The target is a STAS/SEC14 domain-containing protein from Cytophagales.

Target sequence: MTTQKIYESKYQRIFLDQSNAIMHNEWMEDSIQMDEEDFKSELLHLVRCVAENPVERQLIDTLNFRFIVSPQLQAWTDVEVTKKNKMNGVKKVALIMPQEYITQLSVQQALSEKEAKSLDTRFFSDMEEAKGWLLD

Starting minibinder sequence: MLSSKKIEKQLEIFVEVLEVALENGTDYSDLLKKSKKDLPPEYAEKVEERLEEVKKKKKKKKN

Predicted structure:
């Protein structure tokens, strides 16, 4: 048991897996209720978690993520979140895809931005497959 | 419960995401089919109308 919950809101939970150096954030269905400022606030909390607990790997669980990330927020995320997490050591990112097509597109677009392209990023539909890849 | 103003904003964001997908080369028919499955029927017509406008603008730019 190496996983510890280090942050929780009604929108997401963030876990630190110390033995494998994984920061794991899990989005929840209540994310449908977020506005733009809620989304930014939640991701800045993730940035703080990574800054305080540097890891090499991220597991981003968006299976239940219901917020559509606008192109403006995609670009913001790249500069204010992805770039900063890279600076703190993140190299590999596994993402569990959202169930809804449009939400999935918006998340994939965010990870196609400039800073995100330099990370080793993969998308998965299966959690165990994602974890296996992250540890290889 | 989302207000009607929030719903309209989400539809605009929905269309913006689809526009980026079209610019990135996603097949129009496939994009339209898949995106409509996620929408209540009353919004599907609005999205299709907006995507047709985007398609027409893109065609004009090529000419």
């Amino acid at each position: 048991m190496t996983t510890q919950k280090i942050y929780e809101s009604k929108y997401q939970r963030i876990f630190l897996d110390q033995s494998n150096a994984i920061m794991h954030n899990e989005w929840m269905e209540d994310s449908i209720q977020m506005d733009e400022e809620d989304f930014k606030s939640e991701l800045l909390h993730l940035v703080r978690c990574v800054a305080e607990n540097p890891v090499e790997r991220q597991l981003i669980d968006t299976l239940n993520f219901r917020f559509i990330v606008s192109p403006q927020l995609q670009a913001w995320t790249d500069v204010e979140v992805t770039k900063k997490n890279k600076m703190n050591g993140v190299k590999k990112v596994a993402l569990i895809m959202p169930q809804e097509y449009i939400t999935q597109l918006s998340v994939q677009q965010a990870l196609s931005e400039k800073e995100a392209k330099s990370l080793d990023t993969r998308f998965f539909s299966d959690m165990e497959e994602a974890k296996g890849w992250l540890l290889d | 419960m989302l207000s009607s103003k929030k719903i309209e904003k989400q539809l605009e964001i929905f269309v913006e995401v689809l526009e980026v997908a079209l610019e990135n080369g996603t097949d129009y028919s496939d994009l339209l089919k898949k995106s409509k499955k996620d929408l209540p029927p009353e919004y599907a017509e609005k999205v299709e109308e907006r995507l047709e406008e985007v398609k027409k603008k893109k065609k004009k730019k090529k000419n």

All structures and binding changes here are computed predictions, not laboratory measurements.

## Mutant 1

What does M1H+D30I+D38Q do to the starting binder?

Result: Predicted binding is improved, and this becomes the parent sequence, the base for further mutations. Binder Q38, in helix 2, keeps the aspartate's packing and hydrogen bond with target Y101 but no longer lies against target E100. Binder S35 gains a hydrogen bond to the backbone of target I102, and binder Q10 meets target I68. H1 only grazes the target, and I30 makes no lasting contact. No single mutation can be given the credit.

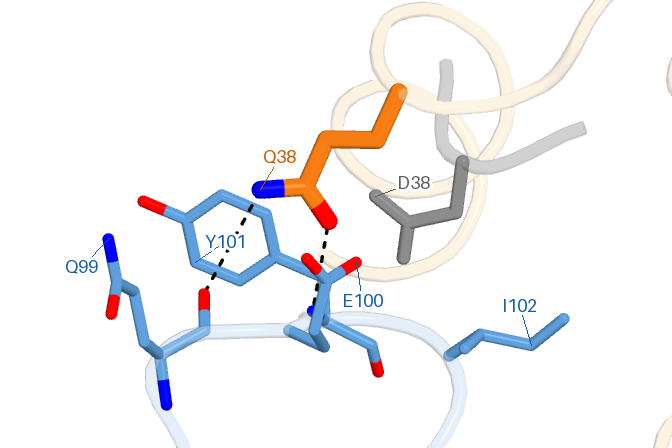
Binder D38Q, with the old side chain in gray, the new one in orange, and target Q99, E100, Y101 and I102 in blue. The close-ups each come from a single predicted structure, whose polar contacts are dashed; the discussion ignores those that don't recur across predictions.

## Mutant 2

How does E8L, in helix 1, affect the binder?

Result: Predicted binding is essentially unchanged, so the parent sequence stays. Neither glutamate nor leucine holds a contact with the target here. A hydrogen bond from binder K6 to the backbone of target M34 disappears at no evident cost.

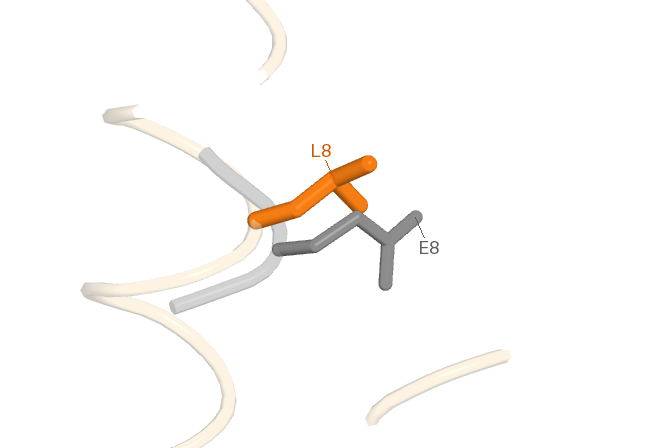
Binder E8L, with no target residue near enough to show.

## Mutant 3

What happens when F14I replaces an aromatic ring in helix 1?

Result: The mutation improves predicted binding and joins the parent sequence. F14 rests on target I102, whereas I14 reaches both I68 and I102, suggesting that the smaller, branched side chain fits this hydrophobic patch better. Binder A21 now meets target L105, and binder Q38 adds a hydrogen bond to the backbone of target I102. In exchange, binder Q10 and I13 let go of target I68, and binder K6 of target Q33.

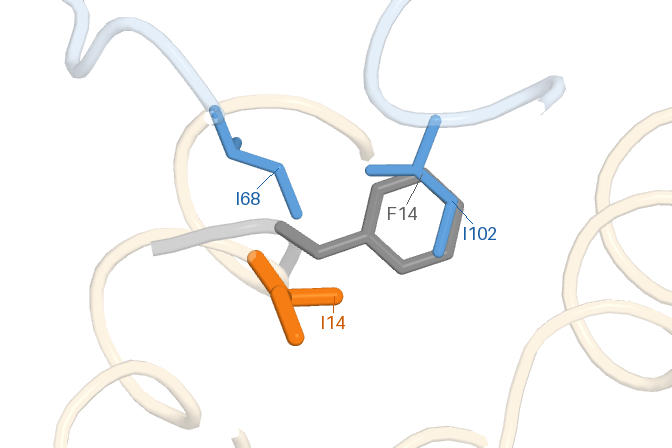
Binder F14I with target I68 and I102.

## Mutant 4

How does I13D+E45D+L51F compare with the parent sequence?

Result: Predicted binding is reduced, and the mutations are dropped. Binder I13 sits against target S70; D13 instead touches target I68 and brings its negative charge close to target E36. Binder A21 also loses target L105. Charge repulsion is a possible cause, but the helix 3 mutations at 45 and 51 could act through the binder's fold despite having no stable target contact.

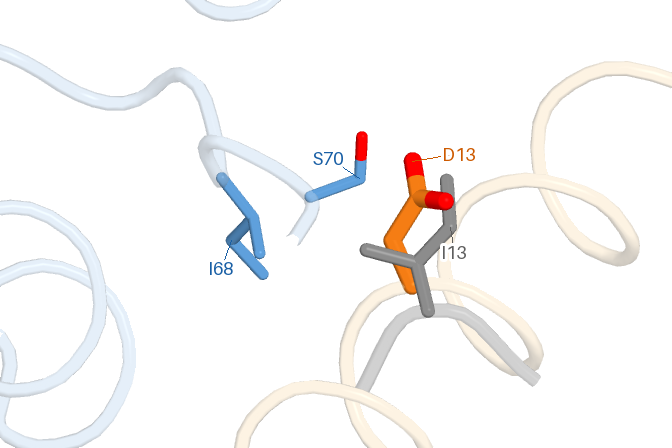
Binder I13D with target I68 and S70.

## Mutant 5

What is the effect of Q10I+V15L+S35G?

Result: This combination reduces predicted binding and is not kept. Binder S35 nestles against target I102, while glycine, with no side chain, only brushes target Y101 and I102. Binder position 10 loses its faint contact with target I68, and position 15 stays out of the interface. Lost packing at 35 is a plausible cause, though this mutant does not isolate it.

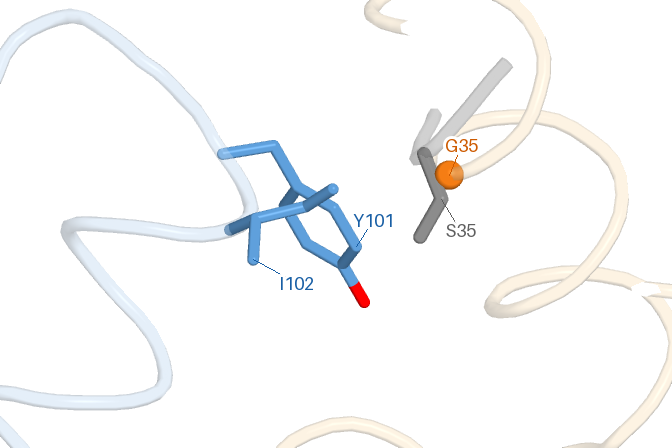
Binder S35G with target Y101 and I102.

## Mutant 6

What does I13D do on its own?

Result: Predicted binding is about the same, and the parent sequence keeps I13. Aspartate lies against target S70 just as isoleucine does, and binder L18 picks up target I102. The close approach to target E36 does not recur. I13D alone therefore does not account for the loss in mutant 4.

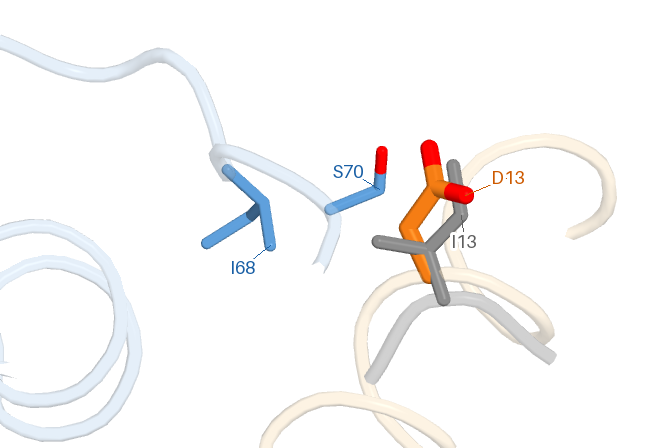
Binder I13D beside target I68 and S70.

## Mutant 7

How does the binder fare with Q38E+V47L+E49R?

Result: Predicted binding is improved, and all three mutations enter the parent sequence. Binder E38 retains the hydrogen bonds to the backbone of target Y101 and I102. It gives up the glutamine's hydrogen bond to target E100 while still touching that residue, and its other packing moves from I102 to Y101. Binder L39 loses target I102, and neither L47 nor R49, in helix 3, engages the target. These contacts do not clearly explain the gain.

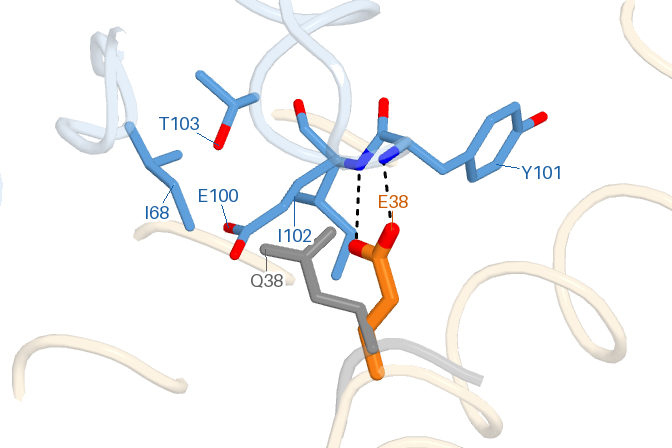
Binder Q38E with target I68, E100, Y101, I102 and T103.

## Mutant 8

What happens with S35G alone?

Result: Predicted binding is reduced, so serine stays. Packing against target I102 dwindles to a light touch, and a new contact between binder I13 and target I68 does not compensate. Glycine probably leaves a gap and may also loosen helix 2. This mutation could account for the loss in mutant 5.

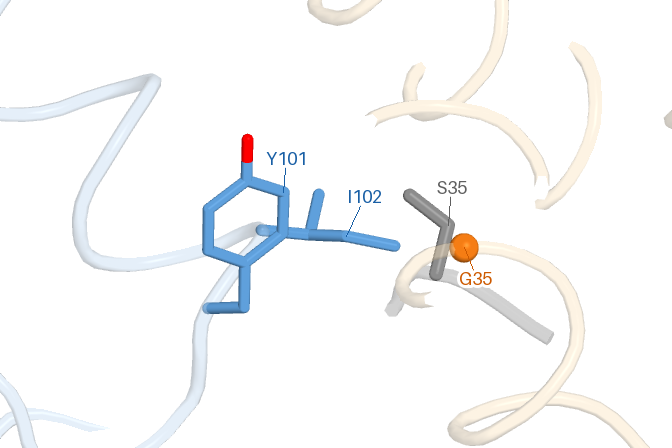
Binder S35G beside target Y101 and I102.

## Mutant 9

What does S3T do near the binder's N-terminus?

Result: It leaves predicted binding effectively unchanged and is not adopted. Neither serine nor threonine forms a lasting target contact from this loop, so the extra methyl group presumably has little to act on.

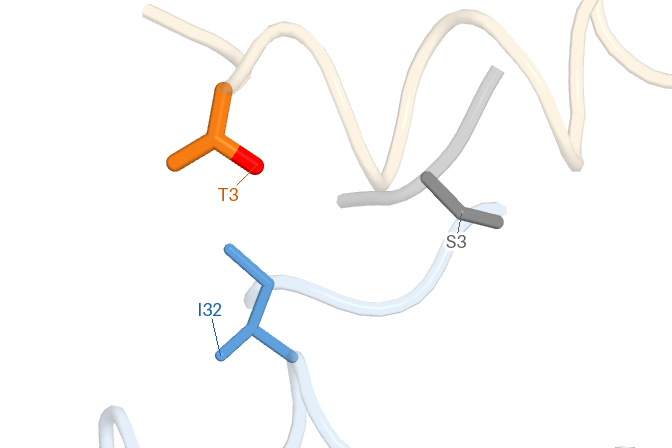
Binder S3T near target I32, with the old binder overlaid on the new pose.

## Mutant 10

How does L31Y, in helix 2, change the interaction?

Result: Predicted binding is sharply reduced, and the parent sequence keeps leucine. L31 rests on target Y101, while tyrosine spreads across Y101, I102 and L105. Binder I13 and I30 also gain contacts. However, binder E38 loses its packing with target E100 and Y101 and its hydrogen bond to the Y101 backbone. The bulky ring seems to disturb how the rest of helix 2 sits, so touching more of the target locally need not help overall.

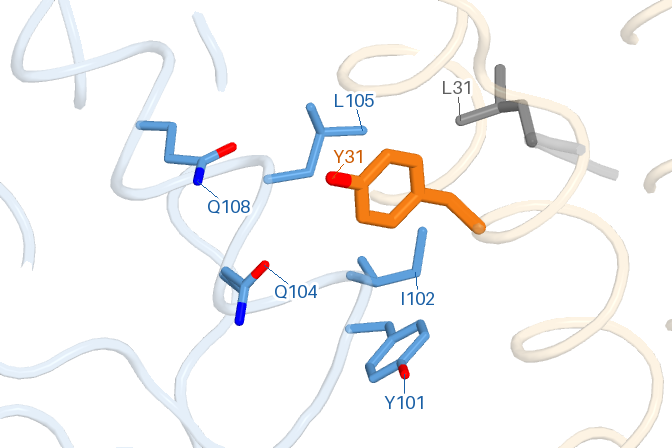
Binder L31Y with target Y101, I102, Q104, L105 and Q108.

## Mutant 11

What follows from S35G+E38Q+K62H?

Result: The mutant has reduced predicted binding and is set aside. G35 again only skims the target where serine presses against I102. Binder Q38 keeps a hydrogen bond to the backbone of target I102 but loses the bond and packing with Y101. Binder position 62 remains outside the interface. Since S35G is unfavorable alone, any added cost of E38Q is uncertain.

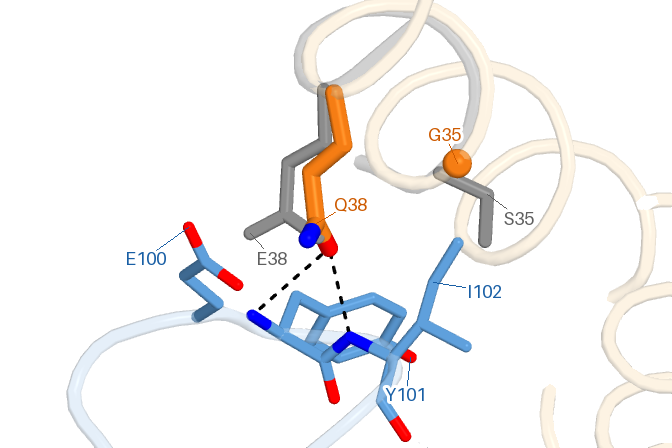
Binder E38Q and S35G with target E100, Y101 and I102.

## Mutant 12

What does I14F+V17T+V20T do along helix 1?

Result: Predicted binding is greatly reduced, and the parent sequence stands. Binder F14 loses target I68, reversing the favorable mutation of mutant 3, and binder T20 loses target P71 while keeping Q109. T17 preserves the valine's contacts with target L105, S106 and Q109. Threonine resembles valine in shape, but its hydroxyl may be costly to bury. New hydrogen bonds from binder K6 and Q10 to the target backbone do not offset the combined changes.

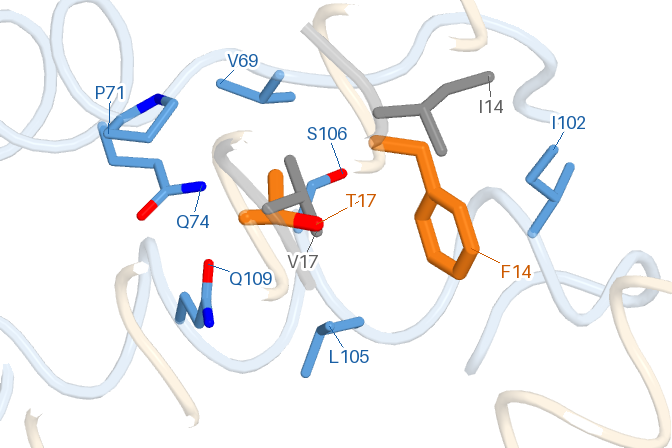
Binder V17T and I14F with target residues including P71, I102, L105, S106 and Q109.

## Mutant 13

How does A21V+L31F+E38F compare with the parent sequence?

Result: There is a large reduction in predicted binding, and none of the mutations is kept. F38 has no stable target contact, forfeiting the glutamate's packing and hydrogen bonds. Binder F31 adds target L105 to Y101, but binder S35 comes away from target I102, and V21 only grazes target Q109. As in mutant 10, a ring at 31 accompanies lost contacts farther along helix 2, although here E38F could itself be responsible.

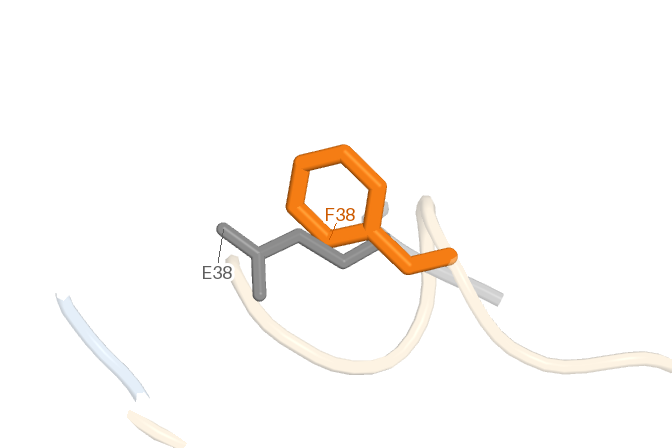
Binder E38F, with the old binder overlaid on the new pose and no target residue near enough to show.

## Mutant 14

What is the effect of I13K+E16Y+L31I?

Result: Predicted binding is reduced, leaving the parent sequence in place. Binder K13 keeps target S70 and adds packing with target I68 and a hydrogen bond to its backbone. Y16 lies on target P71, as glutamate does. Binder I31, however, scarcely reaches target Y101. Isoleucine branches closer to the backbone than leucine and may fit less well here, but its effect is not isolated.

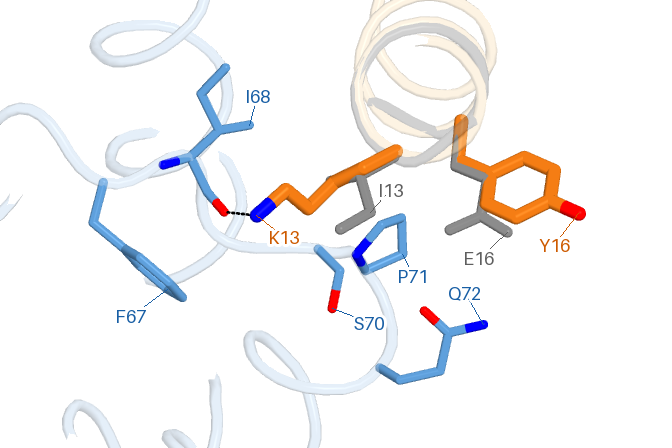
Binder I13K and E16Y with target F67, I68, S70, P71 and Q72.

## Mutant 15

What happens with I14M+E16G+V17T?

Result: These mutations reduce predicted binding and are discarded. Binder M14 still spans target I68 and I102, and T17 keeps the valine's contacts while adding target I102. G16 all but loses target P71. That lost packing, glycine's flexibility in a helix, or a polar group beside target L105 could each contribute.

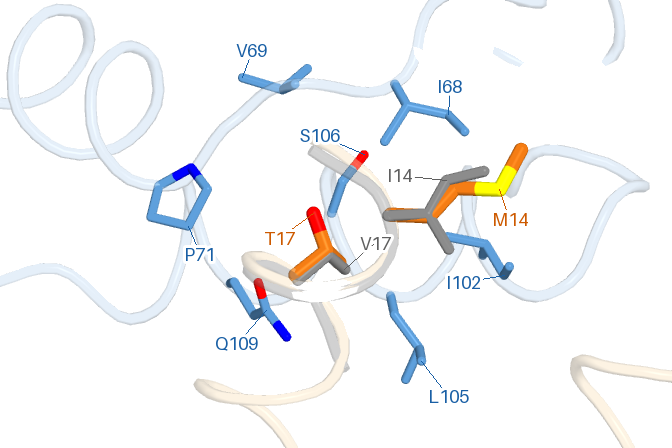
Binder V17T and I14M with target residues including I68, I102, L105, S106 and Q109.

## Mutant 16

How does the binder respond to N24M+L31A+E38K?

Result: Predicted binding is roughly unchanged, so the parent sequence is retained. Binder K38 trades the glutamate's packing and backbone hydrogen bonds for a salt bridge with target E100. Although small, A31 touches target Y101, I102 and L105, perhaps because the helix can approach more closely. Binder V17 and L18 gain target I102 as S35 loses it, and M24 makes only glancing contacts. Gains and losses may be cancelling.

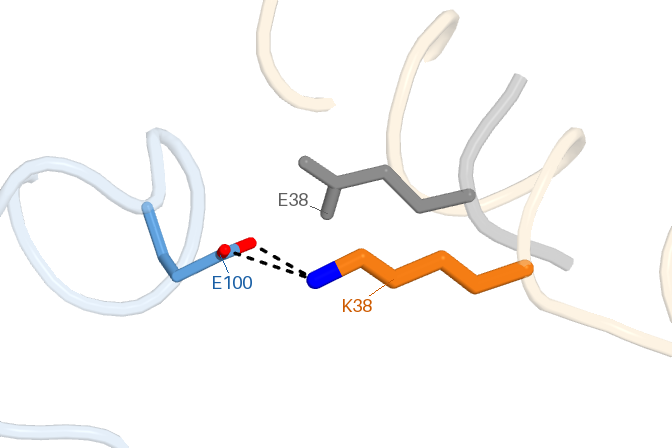
Binder E38K with target E100, the old binder overlaid on the new pose.

## Mutant 17

What does I13F+V17D+K34W do?

Result: Predicted binding is strongly reduced, and the mutant is not carried forward. The binder shifts on the target. D17 abandons target L105, S106 and Q109 for a hydrogen bond with Q74. Binder F13 spreads over target E36, I68 and S70, and W34 contacts target I102 instead of Y101. Binder L31, S35 and E38 all lose packing. A charge in the valine's largely nonpolar site may drive the shift, though the two new rings could also contribute.

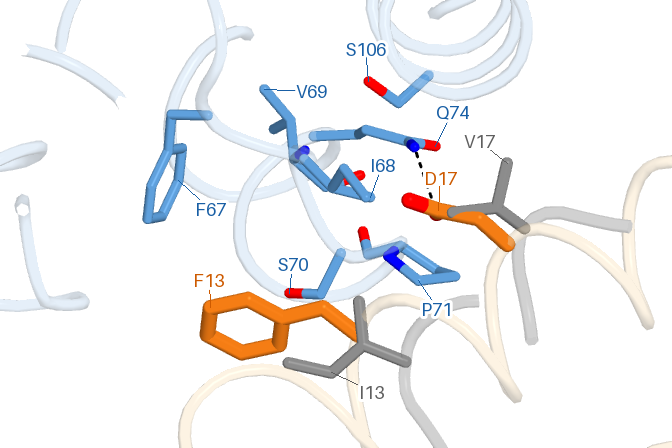
Binder V17D and I13F with target residues including I68, S70, Q74 and S106.

## The best design and what the target favors

The best design is mutant 7, which carries M1H+F14I+D30I+D38E+V47L+E49R relative to the start. Its predicted binding is greatly improved over the starting binder's, and its interface is modelled with confidence.

Final sequence: HLSSKKIEKQLEIIVEVLEVALENGTDYSILLKKSKKELPPEYAEKLERRLEEVKKKKKKKKN

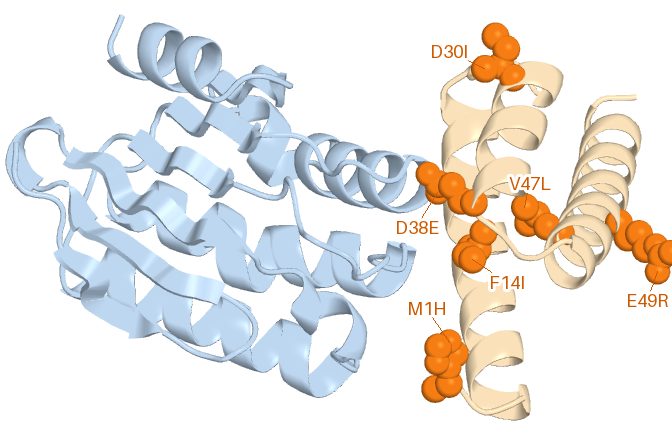
The final complex, with the target in pale blue, the binder in pale orange, and side chains that differ from the start as orange spheres.

On binder helix 1, the predictions favor compact hydrophobic side chains. Isoleucine at 14 bridges target I68 and I102 and is the only gain traced to a single mutation. Binder V17 lies against target L105 and S106, with a backbone hydrogen bond to Q109, and binder V20 covers target P71 and Q109. Binder E16 also rests on target P71, while position 13, against target S70, accepts either isoleucine or aspartate.

On helix 2, the predictions favor modestly sized side chains at 31 and 35: leucine at 31, alongside binder K34 against target Y101, and serine at 35 against target I102. Position 38 appears to want a polar side chain, with glutamate hydrogen bonding to the backbone of target Y101 and I102 in the best design. Lysine paired with target E100 does about as well when accompanied by binder A31 and M24.

The clearest things to avoid, according to the predictions, are tyrosine at binder position 31 and glycine at 35. Phenylalanine is less favorable than isoleucine at 14. Polar residues at 17 or 20, glycine at 16, isoleucine at 31 and phenylalanine at 31 or 38 are also suspect, though they appear only in combinations.